Side-chain swaps in an antibody Fv directed at a DUF6634 protein

The target was a DUF6634 family protein from Thioclava: MAETRGVFEIVSFEDWIISLSTSTPSIEDLADAPLLQRWCPIKESGVPFVFGQVSGHPHLREGARIRTSPLMNMQPAKGWTRSCNRFYKLGERDDGFLAELRKDGRLAPSAHRLDPFY

The starting Fv, numbered sequentially along each chain, was: VH: EVQLVESGGGLVQPGGSLRLSCAASGFTDLLVKENWVRQAPGKGLEWVSYITVLDGSTYYADSVKGRFTISRDNAKNSLYLQMNSLRAEDTAVYYCARTPIYDFFLDYVSDDNYWGQGTLVTVSS VL: DIVMTQSPLSLPVTPGEPASISCRSSQSVVDIFGQTHLDWYLQKPGQSPQLLIYLGSNRHSGVPDRFSGSGSGTDFTLKISRVEAEDVGVYYCMQSLSGKTFGQGTRLEIK

Predicted complex (target, then binder):
């Protein structure tokens, strides 16, 4: 198993990724979703992520500064994103977060801000 | 603030047993591993064992496999190391440590790294 | 098991000068998704180990920017751009791809 949150099924890994990238959240999905505040989308070595402060995460403390798992769908105009594991609600974006991550060494030199999808 | 405090070290004869404890206080993220790491006097660090908090899976260094058992009491937020069939080469300071899980498909908190101050185990006749 | 080999094992440094520590693994510590499972620790005299660098190049919270980690595959380097008196101690690389394995340690001392 590559991860504790992954679902191993008979379908191919590619079909699983496509399913996640085309999913849209129900009202219940968003109600249950954790919220990312001070978020910043990042692309590192071709893989998109979000860094942010999370609340309502089932396994992490309130206010933890996290990197999500890789993003499959990003809808900032609709206020949500989908990672490999879950939907997230998106709160206040903070473009200055990238500079903080770079200063703290938490970001590869090639990493850069990912433009939002409107 | 997270604090880890080891206890249970002491002097024991070869072939004997000892149980170490690590009490944790402060916040607890579930996407972590809890570890035992040892350091023989004047020597380097040697990883001993870890348990993955969320699913309870365990892993052991070959040098202790079959003799040591790592476990956790979730209610007490405590980590244990049961050490059986102790040998002179098990003499060391034993640290507990909490570290993140670096799985590509998991969320993680990158600065979850905490160590206790260590407890001394001496195995001699 | 993955063996971690550090060099040098002893590193006397003049204050204010740079320092460089090498770490080599017996096999790649990069997972199939490109993550580098290589950490650097410092153990100051009389203290518990403390994390400096995780996942190859990321500084742990509170670590000064004079510390940097680099490398890929099997070859890794920790650099200190200007050594200070508080940097004295033993530096360890550690892989966490398959179990966890420390290098032998590099003792950094002010000469």
């Amino acid at each position: 198993m590559a991860e504790t949150r992954g679902v191993f099924e008979i379908v191919s890994f590619e079909d699983w990724i496509i399913s996640l990238s085309t999913s849209t959240p129900s009202i219940e999905d968003l109600a249950d979703a954790p919220l990312l505040q001070r978020w910043c989308p990042i692309k590192e070595s071709g893989v998109p992520f979000v860094f942010g402060q999370v609340s309502g995460h089932p396994h992490l403390r309130e206010g933890a500064r996290i990197r999500t798992s890789p993003l499959m769908n990003m809808q900032p105009a609709k206020g949500w994103t989908r990672s490999c594991n879950r939907f997230y609600k998106l709160g206040e974006r903070d473009d200055g977060f990238l500079a903080e991550l770079r200063k703290d060494g938490r970001l590869a030199p090639s990493a850069h801000r990912l433009d939002p999808f409107y | 603030e997270v604090q880890l405090v080891e206890s249970g070290g002491g002097l024991v004869q070869p072939g004997g047993s000892l149980r170490l404890s690590c009490a944790a206080s402060g916040f607890t993220d579930l996407l972590v591993k809890e570890n035992w790491v040892r350091q023989a006097p004047g020597k380097g660090l040697e990883w001993v064992s870890y348990i993955t908090v969320l699913d309870g899976s365990t892993y052991y260094a070959d040098s202790v496999k079959g003799r040591f058992t790592i476990s956790r009491d979730n209610a007490k937020n405590s980590l244990y190391l049961q050490m059986n069939s102790l040998r002179a080469e098990d003499t060391a300071v034993y640290y507990c440590a909490r570290t993140p899980i670096y799985d590509f498909f998991l969320d993680y908190v990158s600065d979850d790294n905490y160590w206790g101050q260590g407890t001394l185990v001496t195995v001699s006749s | 098991d993955i063996v971690m080999t550090q060099s040098p094992l002893s590193l006397p440094v003049t204050p204010g000068e740079p320092a460089s520590i090498s770490c080599r693994s017996s096999q790649s510590v990069v997972d199939i998704f490109g993550q580098t499972h290589l950490d650097w620790y410092l153990q100051k005299p009389g203290q518990s180990p403390q994390l400096l660098i995780y996942l190859g190049s990321n500084r742990h919270s509170g670590v000064p920017d004079r510390f940097s980690g680099s490398g890929s595959g099997t070859d890794f380097t920790l650099k200190i751009s200007r050594v200070e008196a508080e940097d004295v101690g033993v530096y360890y690389c550690m892989q966490s791809l398959s179990g966890k394995t420390f290098g032998q340690g590099t003792r950094l001392e002010i000469k």

All structures and outcomes here are computed predictions, and none was tested by experiment.

Round 1. The swaps were heavy-chain L to K at position 30 and L to Y at position 31, with light-chain N to L at position 58. Against the starting design, this variant won by a wide margin on predicted affinity and became the running best. Heavy-chain Y31 kept leucine's packing against target H59 and L60, reached H57 and hydrogen-bonded to R86, while position 30 still met target H59. Light-chain L58 added target L107 to the existing contact with R106. Tyrosine's ring and hydroxyl plausibly suited this partly polar patch, but no swap could be credited alone.

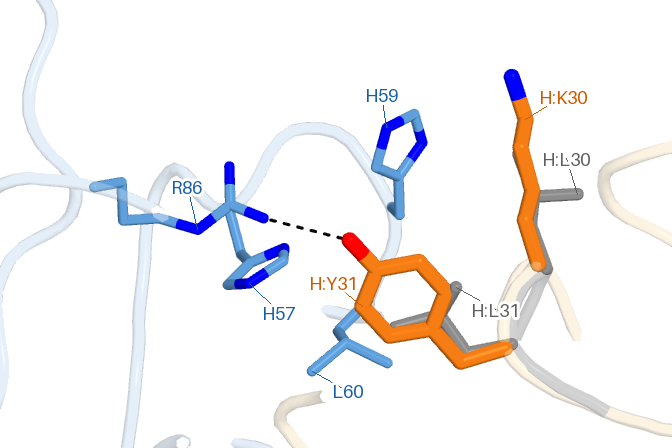
Heavy-chain L to Y at 31 and L to K at 30 (old side chains gray, new orange), with target H57, H59, L60 and R86 (blue). Dashes in these pictures mark polar contacts in a single prediction; the text counts only contacts that most of the models share.

Round 2. With heavy-chain F to Y at position 104, Y to P at position 108 and D to S at position 111, the binder was predicted to grip the target far worse, and the swaps were dropped. Heavy-chain Y104 lost phenylalanine's contacts with target V47 and R67, and P108 gave up tyrosine's backbone pairing with target R67. Position 111 was peripheral before and after. The missing pairing was one plausible cause.

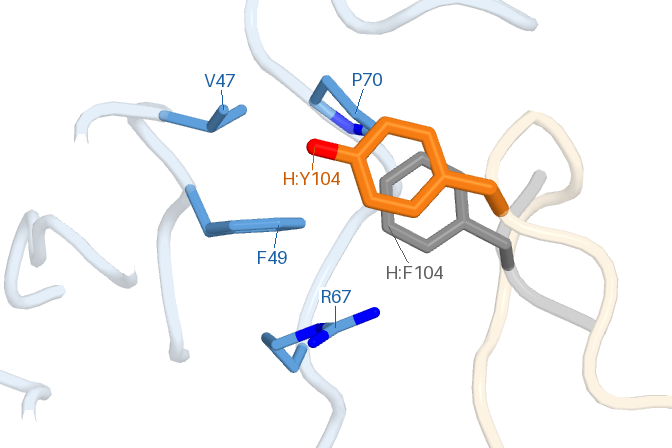
Heavy-chain F to Y at 104, with target V47, F49, R67 and P70.

Round 3. For light-chain S to R at position 61, computed affinity was similar to that of the running best, which stayed in place. Both side chains only grazed target R106, apparently leaving little to gain or lose.

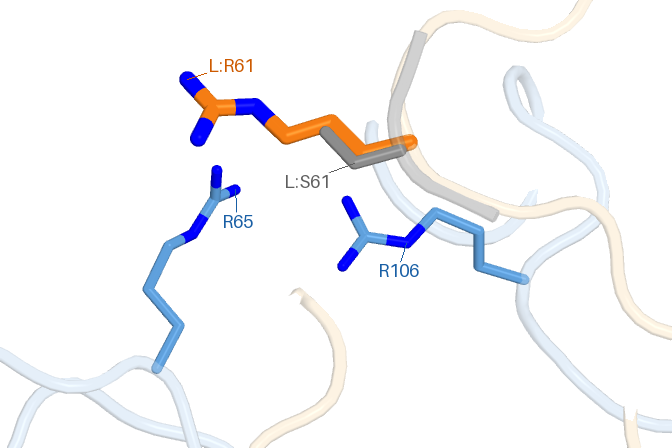
Light-chain S to R at 61, with target R65 and R106.

Round 4. Heavy-chain D to L at position 107, in CDR-H3, was a large loss for predicted binding and was discarded. Aspartate had formed a salt bridge with target R86 and hydrogen bonds to H57, Y88 and the S69 backbone. Leucine merely rested against target L60 and T68. Though similar in shape, it lacked the carboxylate that this polar site seemed to require.

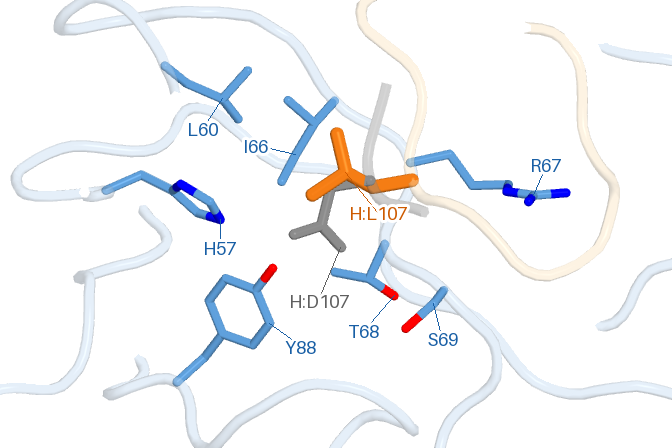
Heavy-chain D to L at 107, with target H57, L60, I66, R67, T68, S69 and Y88.

Round 5. In the variant with heavy-chain F to W at position 104 and F to H at position 105, modelled binding was much weaker, so both phenylalanines stayed. Heavy-chain W104 kept target P70 but lost V47, F49 and R67. Heavy-chain H105 retained its backbone's bond to target N85 but no longer lay against P70 or C84. The bulkier ring, the more polar ring or both may have fitted this nonpolar surface poorly.

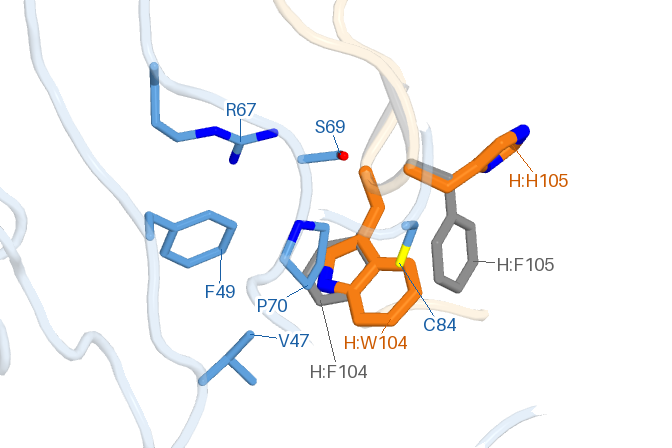
Heavy-chain F to W at 104 and F to H at 105, with target V47, F49, P70 and C84.

Round 6. Following heavy-chain S to D at position 110 and light-chain F to Y at position 33, the complex was predicted to be more stable, and both swaps entered the running best. Heavy-chain D110 replaced serine's hydrogen bond to target R106 with packing and a salt bridge. Neither residue at light-chain position 33 made steady contact. Charge pairing was thus the likelier explanation, although the swaps were not tried separately.

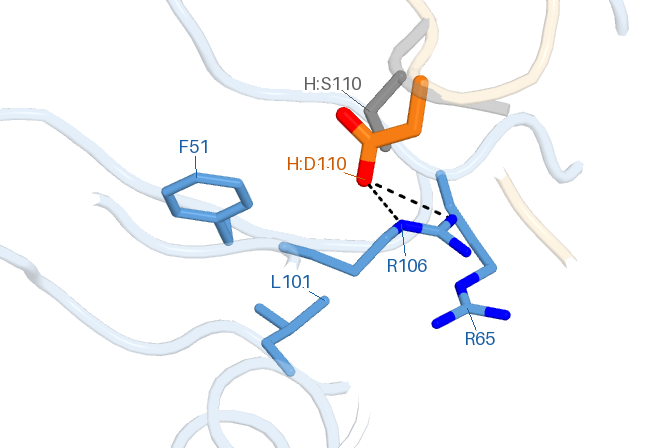
Heavy-chain S to D at 110, with target F51, R65, L101 and R106.

Round 7. Heavy-chain D to L at position 107 was combined with light-chain L to F at position 58. Against the running best, the variant lost heavily on predicted affinity and was set aside. Heavy-chain L107 lay against target R67 without aspartate's polar network, and heavy-chain Y31 lost target H57, H59 and R86. Light-chain F58 additionally reached target A108, which evidently could not compensate.

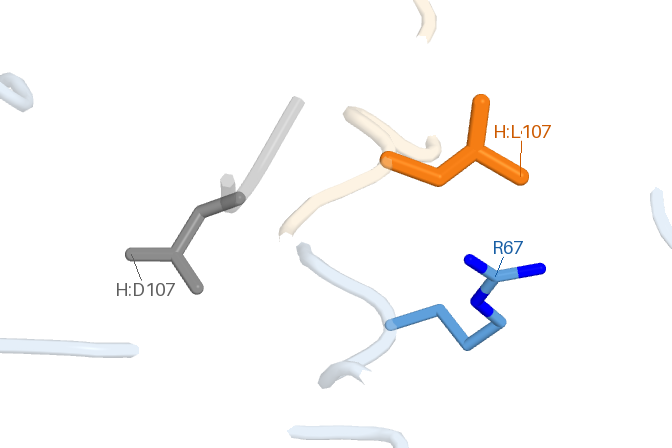
Heavy-chain D to L at 107 beside target R67, with the old binder overlaid on the new pose.

Round 8. With heavy-chain F to W at position 27, L to Y at position 106 and D to G at position 107, the modelled grip was far worse, and nothing was kept. Heavy-chain W27 held target R61 but lost L60, and heavy-chain Y106 lost the backbone's bond to target R67. Glycine had no side chain to replace aspartate's interactions, which probably contributed, as the other replacements at 107 suggested.

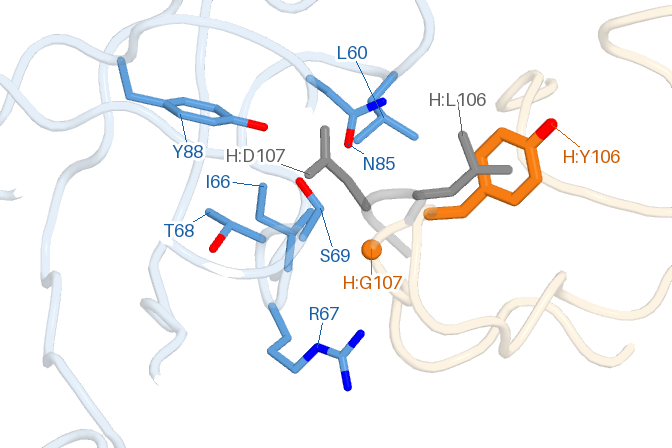
Heavy-chain D to G at 107 and L to Y at 106, with target R67, T68, S69, N85 and Y88.

Round 9. Heavy-chain D to Q at position 103 gave a predicted affinity similar to that of the running best and was not carried forward. Aspartate had only brushed target R67, and glutamine found no steady partner. Negative charge seemed to matter little without a close counterpart.

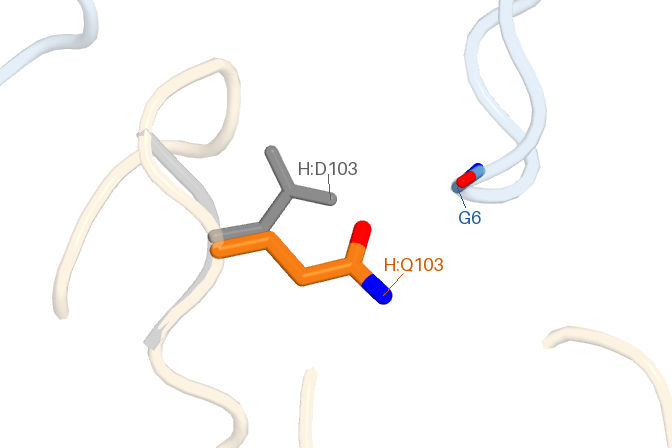
Heavy-chain D to Q at 103, with target G6.

Round 10. Heavy-chain Y to P at position 108, now alone, was a large loss for computed binding, and tyrosine stayed. It had lain against target R67 and paired with it backbone to backbone. The proline variant could not be placed reliably, so its contacts were uncertain. Proline's missing amide hydrogen and constrained backbone may have prevented the pairing.

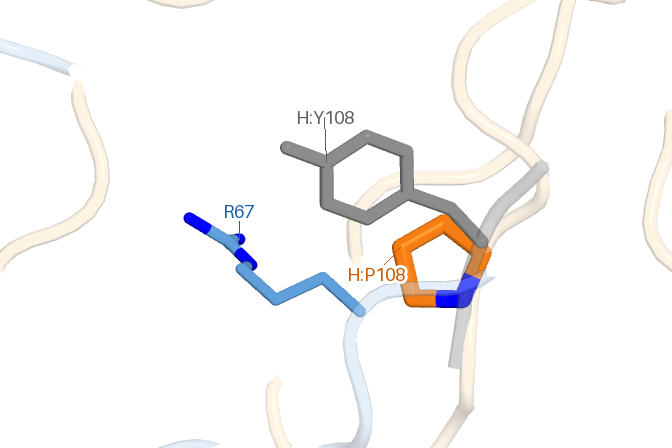
Heavy-chain Y to P at 108, with target R67.

Round 11. In the variant with heavy-chain K to L at position 30, L to V at position 106 and Y to F at position 108, predicted binding was weaker than in the running best, which stood. Heavy-chain L30 and F108 preserved the contacts with target H59 and R67, respectively. Heavy-chain V106 lost the backbone's bond to target R67, and neighboring D107 came away from target T68. Valine's branching near the backbone may have disturbed the loop, though its effect was not isolated.

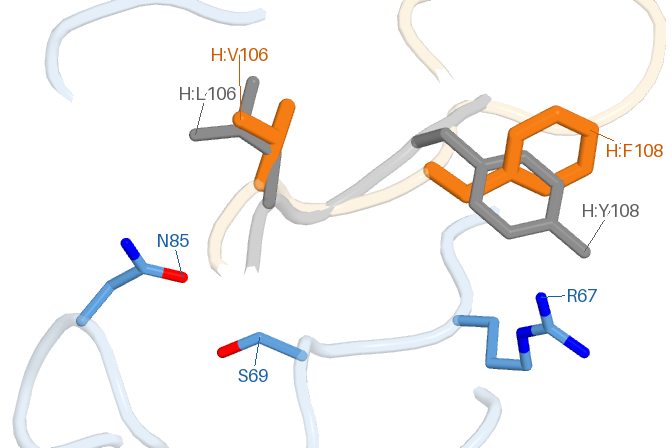
Heavy-chain Y to F at 108 and L to V at 106, with target R67, S69 and N85.

Round 12. Following heavy-chain L to I at position 54 and Y to F at position 108, plus light-chain R to L at position 59, the modelled complex was less stable, and the swaps were dropped. Both heavy-chain positions kept their contacts. Light-chain L59 still paired with the backbone of target G105 but lacked arginine's hydrogen bonds to the K103 and D104 backbones. That loss may have mattered, as may heavy-chain F108, which again coincided with D107 leaving target T68.

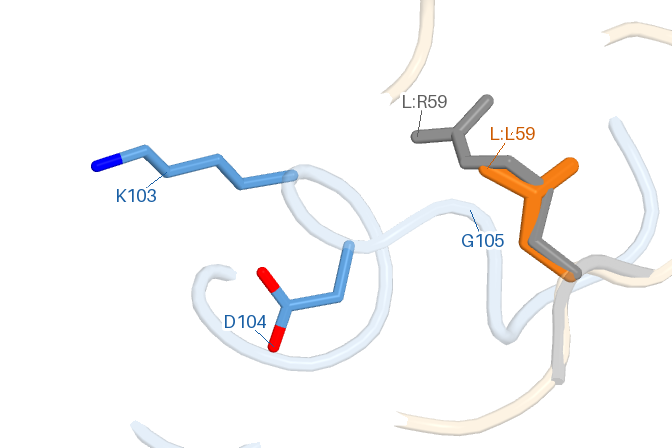
Light-chain R to L at 59, with target K103, D104 and G105.

Round 13. Against the running best, heavy-chain D to N at position 107 lost on predicted affinity and was rejected. The binder shifted, with N107 settling against target R67 in place of aspartate's network, and heavy-chain Y31 losing target H57, H59 and R86. Because asparagine is nearly the same size but neutral, the result pointed to the importance of the charge.

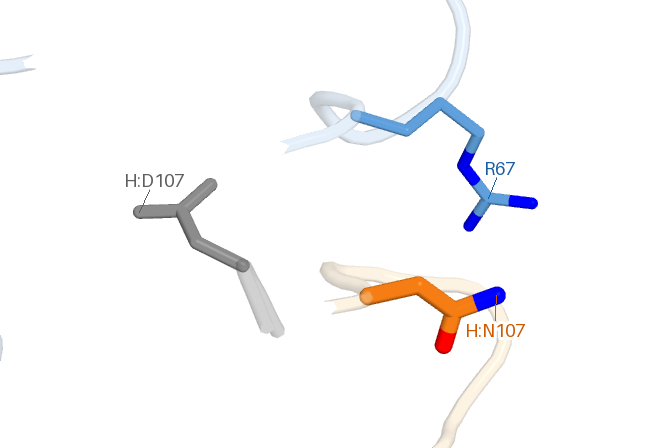
Heavy-chain D to N at 107 beside target R67, with the old binder overlaid on the new pose.

Round 14. With heavy-chain K to L at position 30 alone, restoring the starting residue, the binder was predicted to grip better and became the running best. Both residues packed against target H59 and paired with its backbone, so local contacts did not explain the gain. Farther away, heavy-chain D110 engaged target R65, and heavy-chain D112 replaced D111 in bridging to target R61. The result suggested that the other swaps had driven the outcomes of rounds 1 and 11.

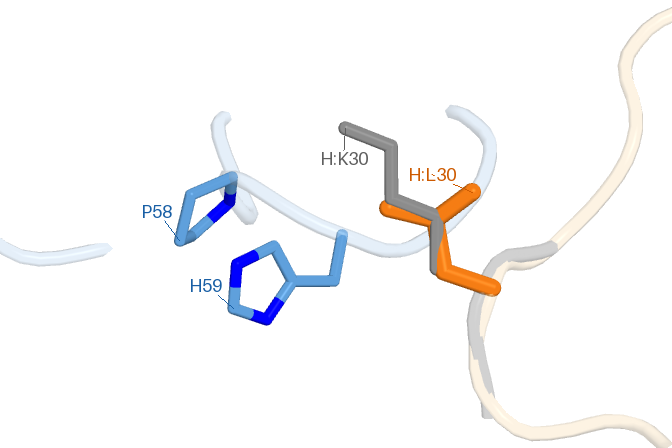
Heavy-chain K to L at 30, with target P58 and H59.

Round 15. For heavy-chain F to S at position 105 with light-chain Q to Y at position 35, computed affinity was far lower, and neither swap was retained. Serine kept the backbone's bond to target N85 but lost the ring's packing against W16 and C84. Light-chain Y35 hydrogen-bonded to target R67, which glutamine had scarcely reached. The lost packing probably outweighed that bond.

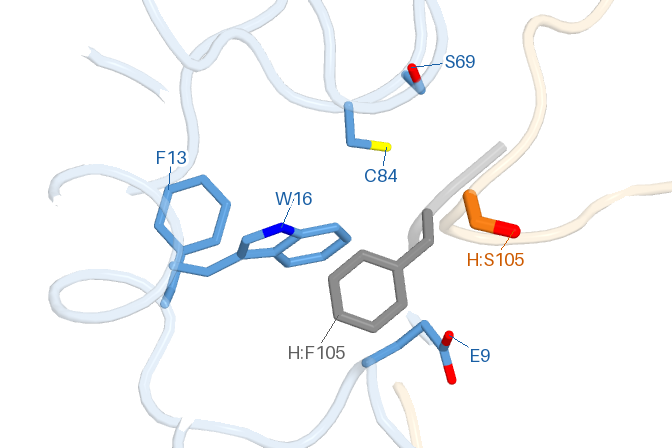
Heavy-chain F to S at 105, with target E9, F13, W16, S69 and C84.

Round 16. Heavy-chain Y to D at position 31 was a loss for predicted binding and was not kept. Aspartate still met target H59 and L60 but lost tyrosine's packing against H57 and hydrogen bond to R86. Despite its complementary charge, it was probably too short to reach that arginine.

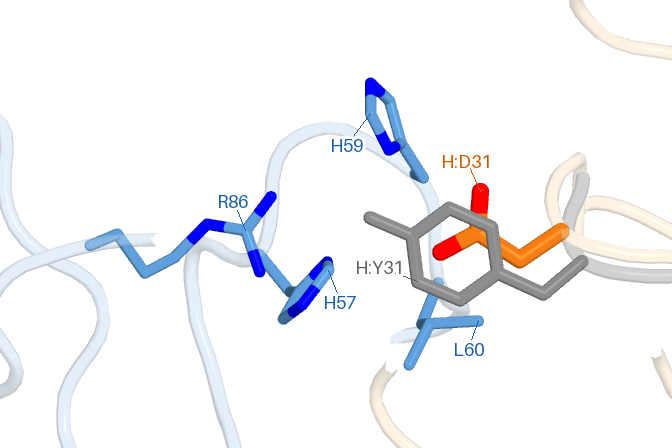
Heavy-chain Y to D at 31, with target H57, H59, L60 and R86.

The best design overall came from round 14 and was predicted to bind far better than the start. It differed by heavy-chain Y31 and D110 and light-chain Y33 and L58: VH: EVQLVESGGGLVQPGGSLRLSCAASGFTDLYVKENWVRQAPGKGLEWVSYITVLDGSTYYADSVKGRFTISRDNAKNSLYLQMNSLRAEDTAVYYCARTPIYDFFLDYVDDDNYWGQGTLVTVSS VL: DIVMTQSPLSLPVTPGEPASISCRSSQSVVDIYGQTHLDWYLQKPGQSPQLLIYLGSLRHSGVPDRFSGSGSGTDFTLKISRVEAEDVGVYYCMQSLSGKTFGQGTRLEIK

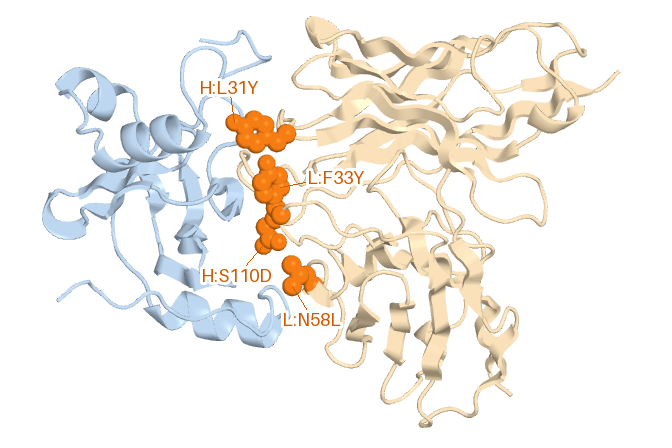
The final complex, with the target pale blue, the binder pale orange and side chains that differ from the start as orange spheres.

The predictions favored a heavy-chain CDR-H3 with aspartate at 107 for the polar site around target R86, and phenylalanines at 104 and 105 against target P70, W16 and C84. They also favored Y108 pairing with the backbone of target R67 and, probably, an acid at 110 facing target R65 and R106. In heavy-chain CDR-H1, they preferred leucine at 30 and tyrosine at 31 along the target loop around H59. Light-chain L58 against target L107, and light-chain R59 bonding to the nearby target backbone, were supported only by combined swaps. The changes to avoid were removing the charge at heavy-chain 107, placing proline at 108 or aspartate at 31 and, less directly shown, putting a small or polar side chain at 105.